# Designing a minibinder against the NrdR ATP-cone domain

The target is the ATP-cone domain of the transcriptional repressor NrdR from Clostridium botulinum.

Target sequence: ILVIKKNMSREYFDRNKIVNGLMKACQKRPVSRKQIEQIANEVERHISNEMLTEVNTDKIGQIIMKNLKKIDEVSYVRFASVYRQFKDINT

Starting binder sequence: MSKKEEKEKYKKQIKEDIKSLKNLLEFYKSQKEAGKLGKYISEKGYKEFEKEIEEVIKNLQKKYKEAQ

Structure prediction before any mutation:
């Protein structure tokens, strides 16, 4: 699965990148590694269910933010601040 | 640990979270006043994100009141 980044470059989908980014954003928060892995599972499930060969980072970010907000709104804000900086600056 | 102690830890965490989010708003506000906001977020994105942070603070304040 190819991920189309905001700068139009392409890289392969990497679950560990999602997990590591979430671990960073949720540091010292009441968000378990199990919950973080469940978010990564939702991303993978979406890609698999849609039979996607390519996905852009905007969609991946939206799935992550939607699920993280349900778990911990503070972690959501921290992740969203980093995600929006990447999205807006690189457009 | 008693239920009262768990409730007080929960309320303390909410207060710390509100403070952290208010500090984040002040950080972005100071960057906007210094003309450096684009380093972190676009002006359009800032207005939307500011509203989202304020909504989260409001939700945390409600949770704090409900925990009384």
């Amino acid at each position: 699965i190819l991920v189309i980044k905001k700068n139009m470059s392409r890289e392969y989908f990497d679950r560990n990148k999602i997990v590591n980014g979430l671990m960073k954003a949720c540091q010292k928060r009441p968000v378990s590694r199990k919950q973080i892995e469940q978010i990564a599972n939702e991303v993978e499930r979406h890609i698999s269910n849609e039979m996607l060969t390519e996905v852009n980072t905007d969609k991946i970010g939206q799935i992550i933010m939607k699920n993280l907000k349900k778990i911990d709104e503070v972690s959501y804000v921290r992740f969203a601040s980093v995600y929006r900086q990447f999205k807006d600056i690189n457009t | 640990m008693s239920k009262k102690e768990e409730k007080e830890k929960y309320k303390k965490q909410i207060k710390e979270d509100i403070k952290s989010l208010k500090n984040l708003l002040e950080f972005y506000k100071s960057q906007k006043e210094a003309g450096k906001l684009g380093k972190y977020i676009s002006e359009k994105g800032y207005k939307e994100f500011e509203k989202e942070i304020e909504e989260v603070i409001k939700n945390l304040q409600k949770k704090y009141k409900e925990a009384q």

All structures and outcomes here are computed rather than measured, each effect coming from a comparison of predicted interfaces.

## 1. Y28F/I41M/F49L

With Y28F/I41M/F49L, computed binding stays about level with the starting design, which remains the parent. In binder helix 3, F49 lies against target V77, A80, S81 and R84, whereas the smaller leucine reaches only S81 and R84. Loop residue 41 moves from target R84 to D88, and F28 in helix 1 settles against target S81. Binder E48 also gains a salt bridge to target R84, so gains and losses may cancel.

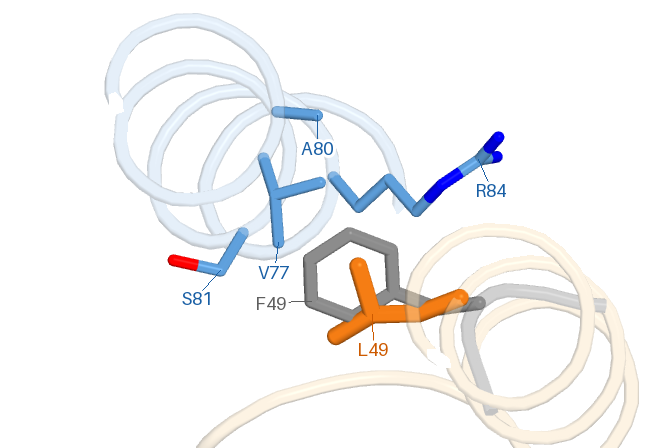
F49L beside target V77, A80, S81 and R84, with the old side chain gray, the new one orange and target residues blue. Each close-up shows one of several predicted models, with close polar atoms joined by dashes; only those that persist from model to model count as bonds in the text.

## 2. K39S/Y40L/S42R

K39S/Y40L/S42R makes little difference to computed binding and is not kept. Arginine in the binder loop gives up the hydrogen bond from S42 to target D88, and positions 39 and 40 in helix 2 stop grazing target I89. The binder shifts, bringing its F27 against target K87 and I89 and its Y28 against target S81, which may compensate.

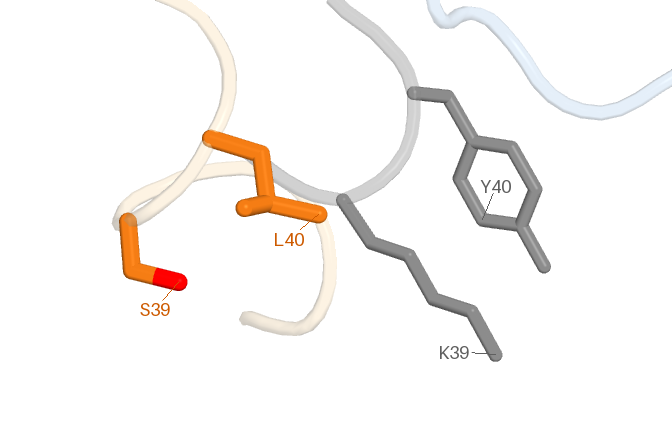
Y40L and K39S, with the old binder laid onto the new pose.

## 3. Y40F/I41L/G45S/Q61E

Computed binding holds steady for Y40F/I41L/G45S/Q61E, so the parent stays. Binder F40 rests against target Q85 and D88, with a backbone hydrogen bond to D88, and L41 preserves the contact with target R84. Neither S45 nor E61 in binder helix 3 has a lasting partner. Perhaps offsetting the gains, binder E52 trades its salt bridge with target R84 for one with K69, and binder N59 loses its hydrogen bond to target E73.

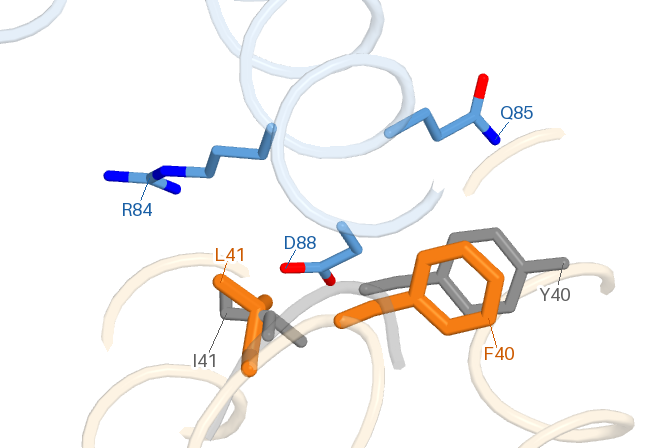
Y40F and I41L near target R84, Q85 and D88, with the old binder overlaid on the new pose.

## 4. N59I

The single replacement N59I sends computed binding down and is dropped. In the parent, this helix 3 asparagine hydrogen-bonds to target E73. An isoleucine side chain cannot do so, and the binder can no longer be placed reliably. The likely lesson is that the target's carboxylate needs a polar neighbor here.

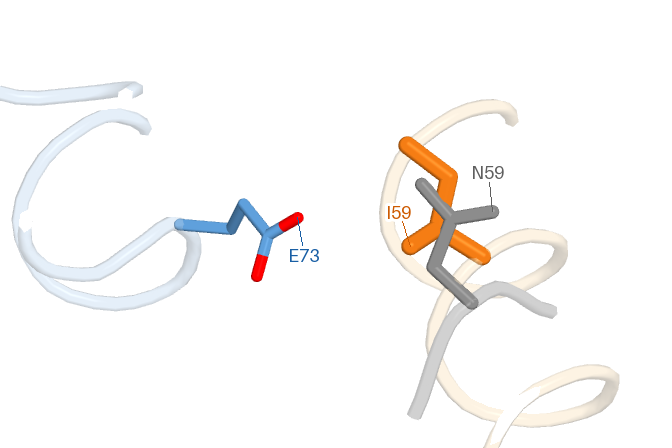
N59I beside target E73.

## 5. Q13Y/G38L/K39Y

Under Q13Y/G38L/K39Y, computed binding falls, and the parent is retained. The original residues only skim the target: Q13 in binder helix 1 at target R29, and G38 and K39 in helix 2 at target I89. The candidate's position on the target is uncertain. Extra bulk at the edges or the loss of a flexible glycine could be responsible, but such light contacts do not settle the cause.

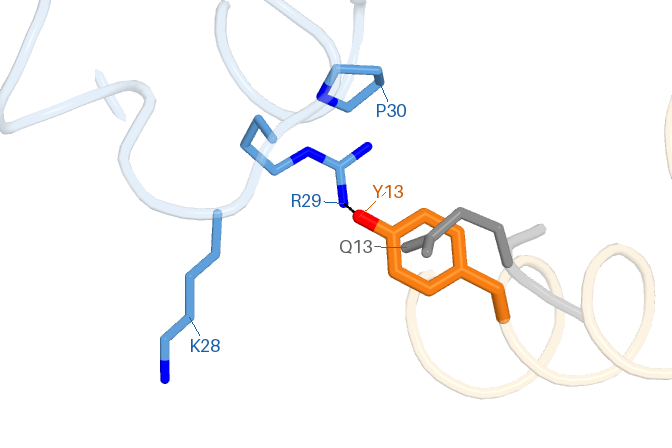
Q13Y near target K28, R29 and P30.

## 6. K39V

K39V leaves computed binding essentially unchanged and is not adopted. Valine loses the lysine's glancing contact with target I89, while binder Y28 draws up to target S81 and Q85 and hydrogen-bonds to the S81 backbone. The helix 2 lysine appears dispensable.

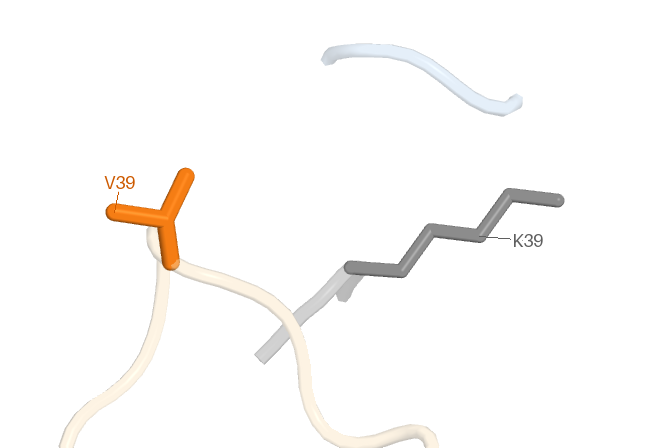
K39V, with the old binder superimposed on the new pose.

## 7. D17E/F49Y/V56N

Computed binding drops sharply with D17E/F49Y/V56N, and the candidate is discarded. In the parent, D17 in helix 1 forms a salt bridge with target R29 and touches V74. Binder F49 covers the target patch from V77 to R84, and binder V56, also in helix 3, meets target E73 and V77. The replacements lengthen the acid and add polar groups to two nonpolar contacts, and no dependable pose emerges. Any of the three could contribute.

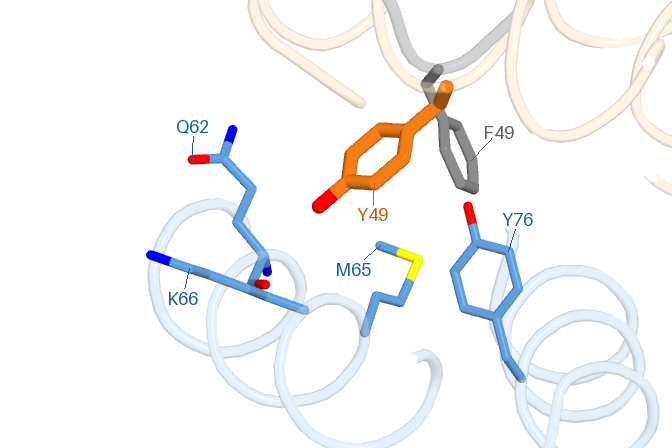
F49Y with target Q62, M65, K66 and Y76, the old binder laid onto the new pose.

## 8. L24M

L24M moves computed binding neither up nor down appreciably, and the parent stands. The longer methionine in binder helix 1 makes fuller contact with target V77, which leucine only brushes. New polar links form to target R84, Q85 and D88, but binder F49 comes away from target A80 and R84, suggesting an even trade.

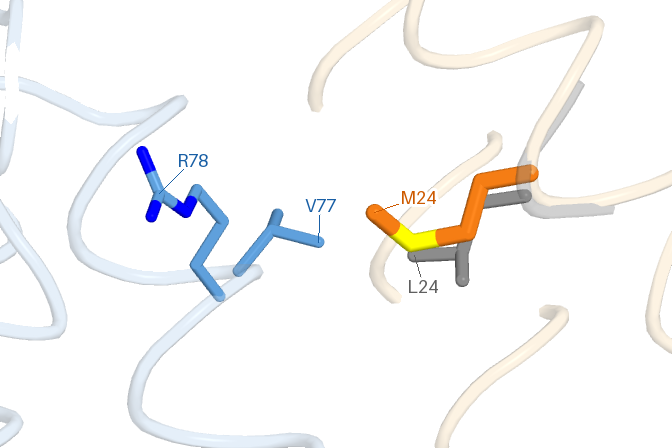
L24M next to target V77 and R78.

## 9. I41M/G45S/F49L

With I41M/G45S/F49L, computed binding goes up, and this candidate becomes the parent. Where binder G45 had no side chain to offer, serine hydrogen-bonds to target D88 and leans on R84. Binder residue 41 switches from target R84 to D88, and L49 covers a smaller patch, target A80 and S81. Binder E48 gains a salt bridge to target R84, and binder Y28 and the S42 backbone gain hydrogen bonds to target S81 and D88, respectively.

I41M/F49L brought no gain in candidate 1, nor did G45S in candidate 3. The benefit therefore seems to depend on the combination, perhaps because the changed neighbors let the serine reach the target.

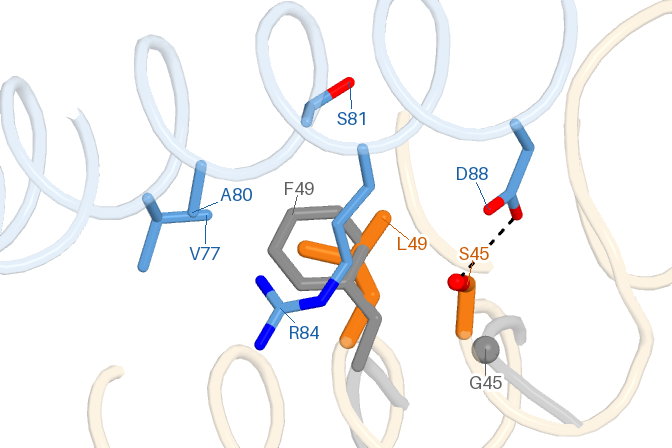
F49L and G45S with target V77, A80, S81, R84 and D88.

## 10. Y28F

Y28F nudges computed binding up slightly and is carried forward. The parent's helix 1 tyrosine hydrogen-bonds to target S81 and Q85. Phenylalanine lacks the hydroxyl and instead lays its ring against Q85, while binder L49 gains contact with target R84. Close nonpolar contact may be worth a little more here than hydrogen bonds that must compete with water.

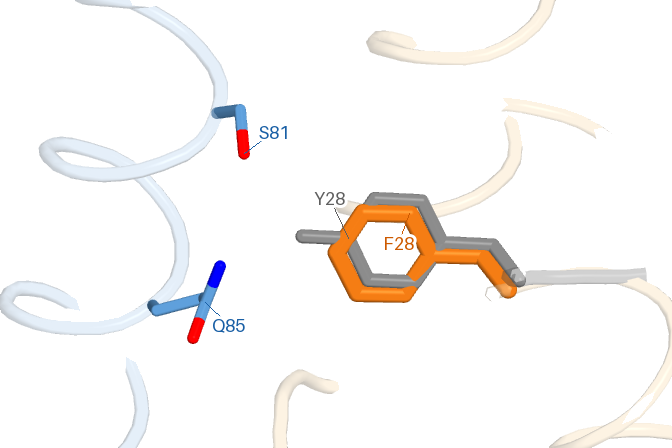
Y28F beside target S81 and Q85.

## 11. K19A/L24R/E33A

Computed binding goes down for K19A/L24R/E33A, all in binder helix 1, and the replacements are left behind. Positions 19 and 33 have no stable contact before or after. R24 grazes target V77 and S81 as leucine did, but also brings a positive charge near target R78. Binder F28 and Y40 lose their hold on target Q85, and binder L21 leaves target V74. The arginine is a plausible cause, though it is not tested alone.

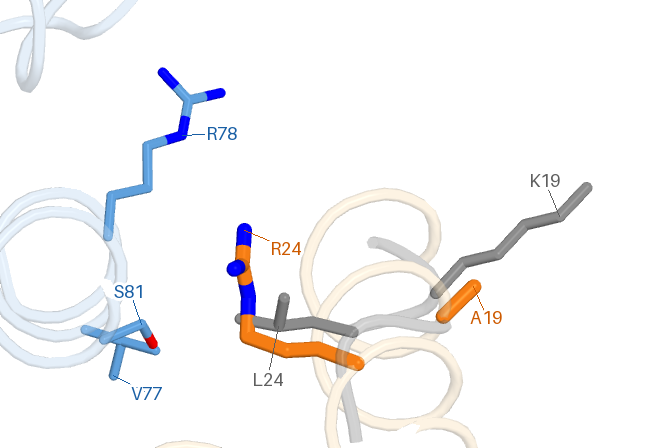
L24R and K19A with target V77, R78 and S81.

## 12. L24R/E33A/E48I/E54K

L24R/E33A/E48I/E54K yields about the same computed binding as the parent, which stays. Binder R24 again sits near the like charge of target R78. In helix 3, I48 still touches target R84 but cannot form the salt bridge, and binder positions 33 and 54 remain off the interface. New contacts from binder M41 to target Q85 and binder V56 to target Y76 may compensate, but the contacts do not clearly explain the difference from candidate 11.

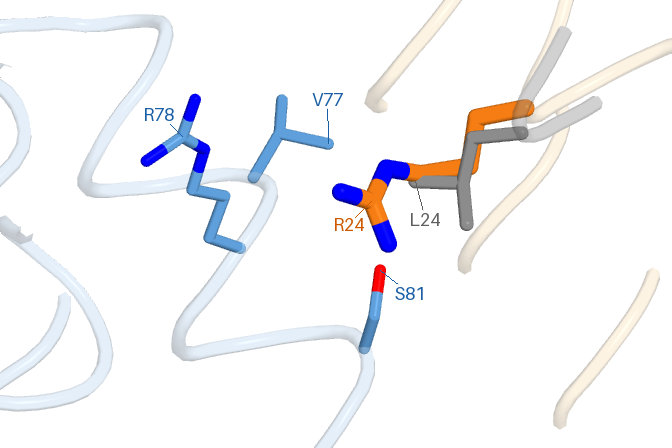
L24R near target V77, R78 and S81.

## 13. S42H

After S42H, computed binding is much as before, so serine is retained. Histidine keeps the binder loop's backbone hydrogen bond to target D88 and replaces the side-chain hydrogen bond with simple contact. A backbone bond needs no particular side chain, which may help explain the tolerance. Elsewhere, binder K63 pairs with target E73, while binder L21 and F28 lose contacts.

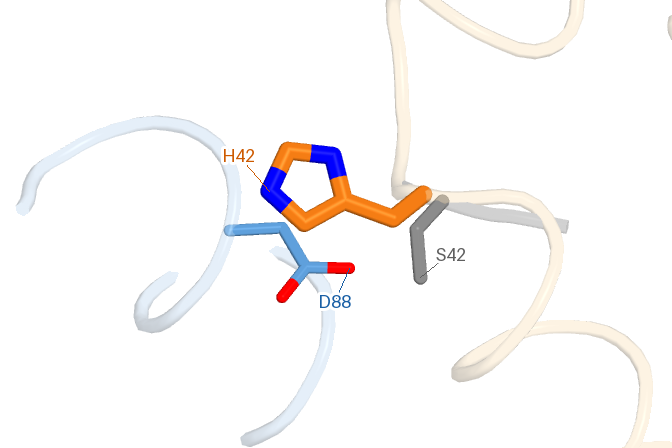
S42H beside target D88.

## 14. K19A

K19A alone has no clear effect on computed binding and is not kept. Neither residue at this helix 1 position engages the target. This suggests that the decline in candidate 11 involves the other replacements.

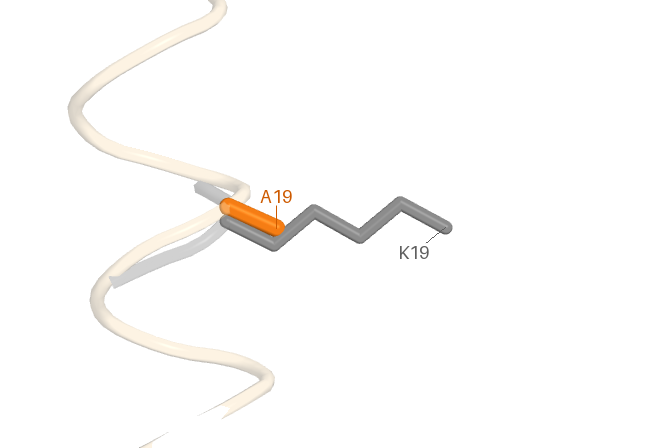
K19A on the binder.

## 15. K9A/S20E/E26N/K32H

Computed binding rises with K9A/S20E/E26N/K32H, and all four helix 1 replacements pass into the new parent. Binder S20 had no steady partner, but the longer, negatively charged glutamate forms a salt bridge with target R78. The other three positions stay clear of the target. Along binder helix 3, E55 pairs with target K69, and E52 and V56 close against target Y76, although binder L21 loses target V74. S20E is the likeliest contributor, but no candidate isolates it.

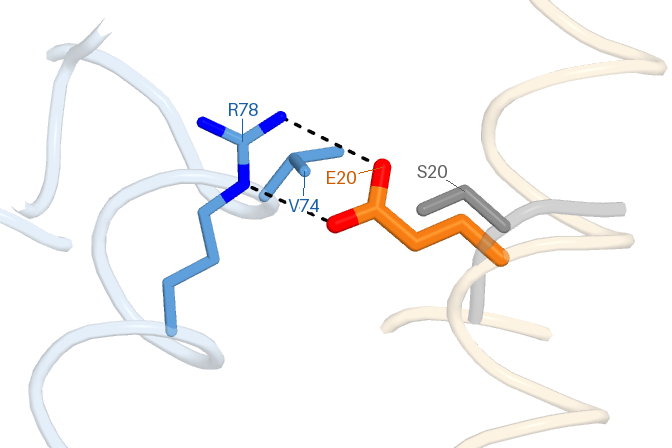
S20E with target V74 and R78.

## 16. E6K/K15E/K22R

E6K/K15E/K22R leaves computed binding level, and the parent is unchanged. None of these helix 1 positions holds a contact with the target before or after, which probably explains why two charge reversals matter so little. A new hydrogen bond from binder E52 to target Y76 brings no evident benefit.

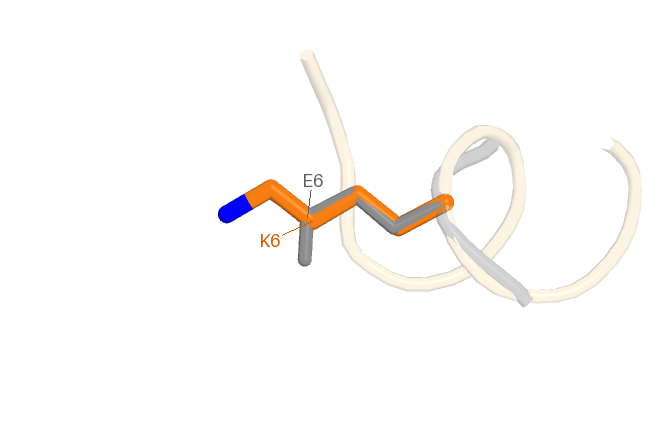
E6K on the binder.

## 17. Y10K/K19A/K39Q

For Y10K/K19A/K39Q, computed binding hardly moves, and the replacements are not taken up. Binder positions 10 and 19 remain out of contact, and Q39 in helix 2 skims target I89 just as lysine did. These side chains appear to contribute little to the interface.

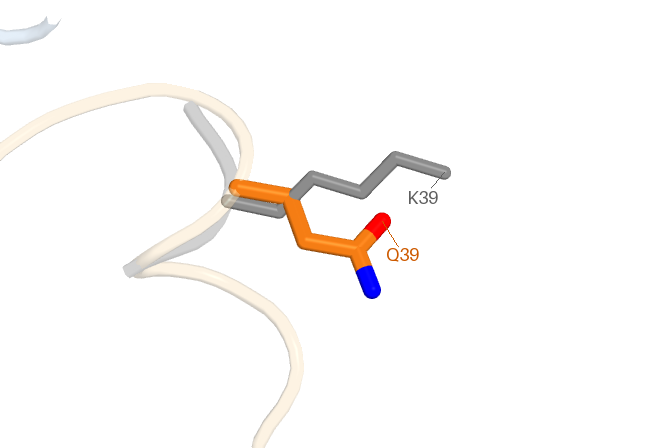
K39Q on the binder.

## 18. K7R/E33A/Y46F/L49T

K7R/E33A/Y46F/L49T takes computed binding far down and is rejected. Of these binder positions, only 49 touches the target. Leucine fits against target A80 and S81, whereas the shorter, polar threonine hydrogen-bonds to R84 instead. Despite some new contacts elsewhere, binder Y40 leaves target Q85, and binder M41 and the S42 backbone let go of target D88. Losing the nonpolar contact at 49 may unsettle the nearby loop, although the other replacements cannot be excluded.

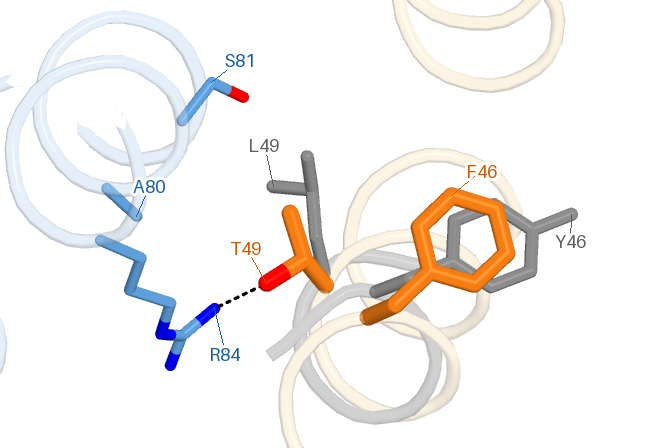
L49T and Y46F with target A80, S81 and R84.

## The final design

The best design overall is candidate 15, whose computed binding is far above that of the start. It combines I41M/G45S/F49L, Y28F and K9A/S20E/E26N/K32H, and its interface is predicted with moderate confidence.

Final binder sequence: MSKKEEKEAYKKQIKEDIKELKNLLNFFKSQHEAGKLGKYMSEKSYKELEKEIEEVIKNLQKKYKEAQ

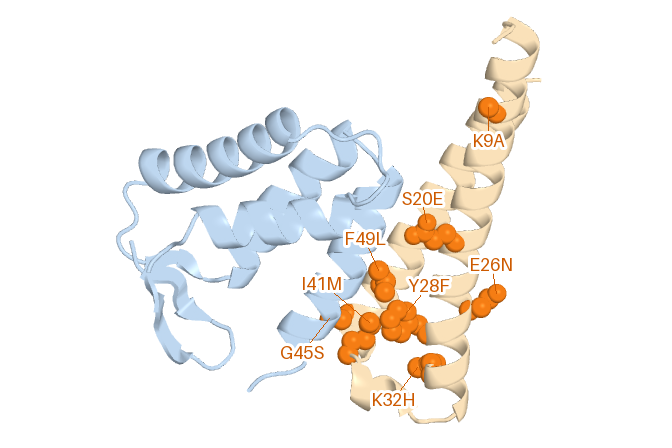
The whole final complex, with the target pale blue, the binder pale orange and side chains that differ from the start as orange spheres.

## What this target wants from a binder

The predictions favor a nonpolar center. Binder L21, I53 and V56 gather around target V77, with V56 also reaching target E73 and Y76, and binder L49 covers target A80 and S81. Leucine and phenylalanine both serve at 49, with leucine in the best combination. Binder F28 and Y40 set aromatic rings against target Q85, and phenylalanine is slightly preferred to tyrosine at 28 once I41M/G45S/F49L is present.

Around that center, the favored design meets the target's positive charges with acids: binder D17 with target R29, E20 with R78, E48 and E52 with R84, and E55 with K69. The target's acids receive neutral hydrogen-bond donors, binder N59 at target E73 and binder S42 and S45 at target D88, with binder M41 alongside. Position 42 tolerates other side chains, as do outlying binder positions such as 19 and 39.

The clearest replacement to avoid is nonpolar isoleucine at binder position 59. With less certainty, because the replacements came in groups, the predictions also disfavor more polar side chains at 49 and 56, a longer acid at 17, and added bulk across 13, 38 and 39. Arginine at 24, beside target R78, appears only in candidates whose computed binding stays level or goes down.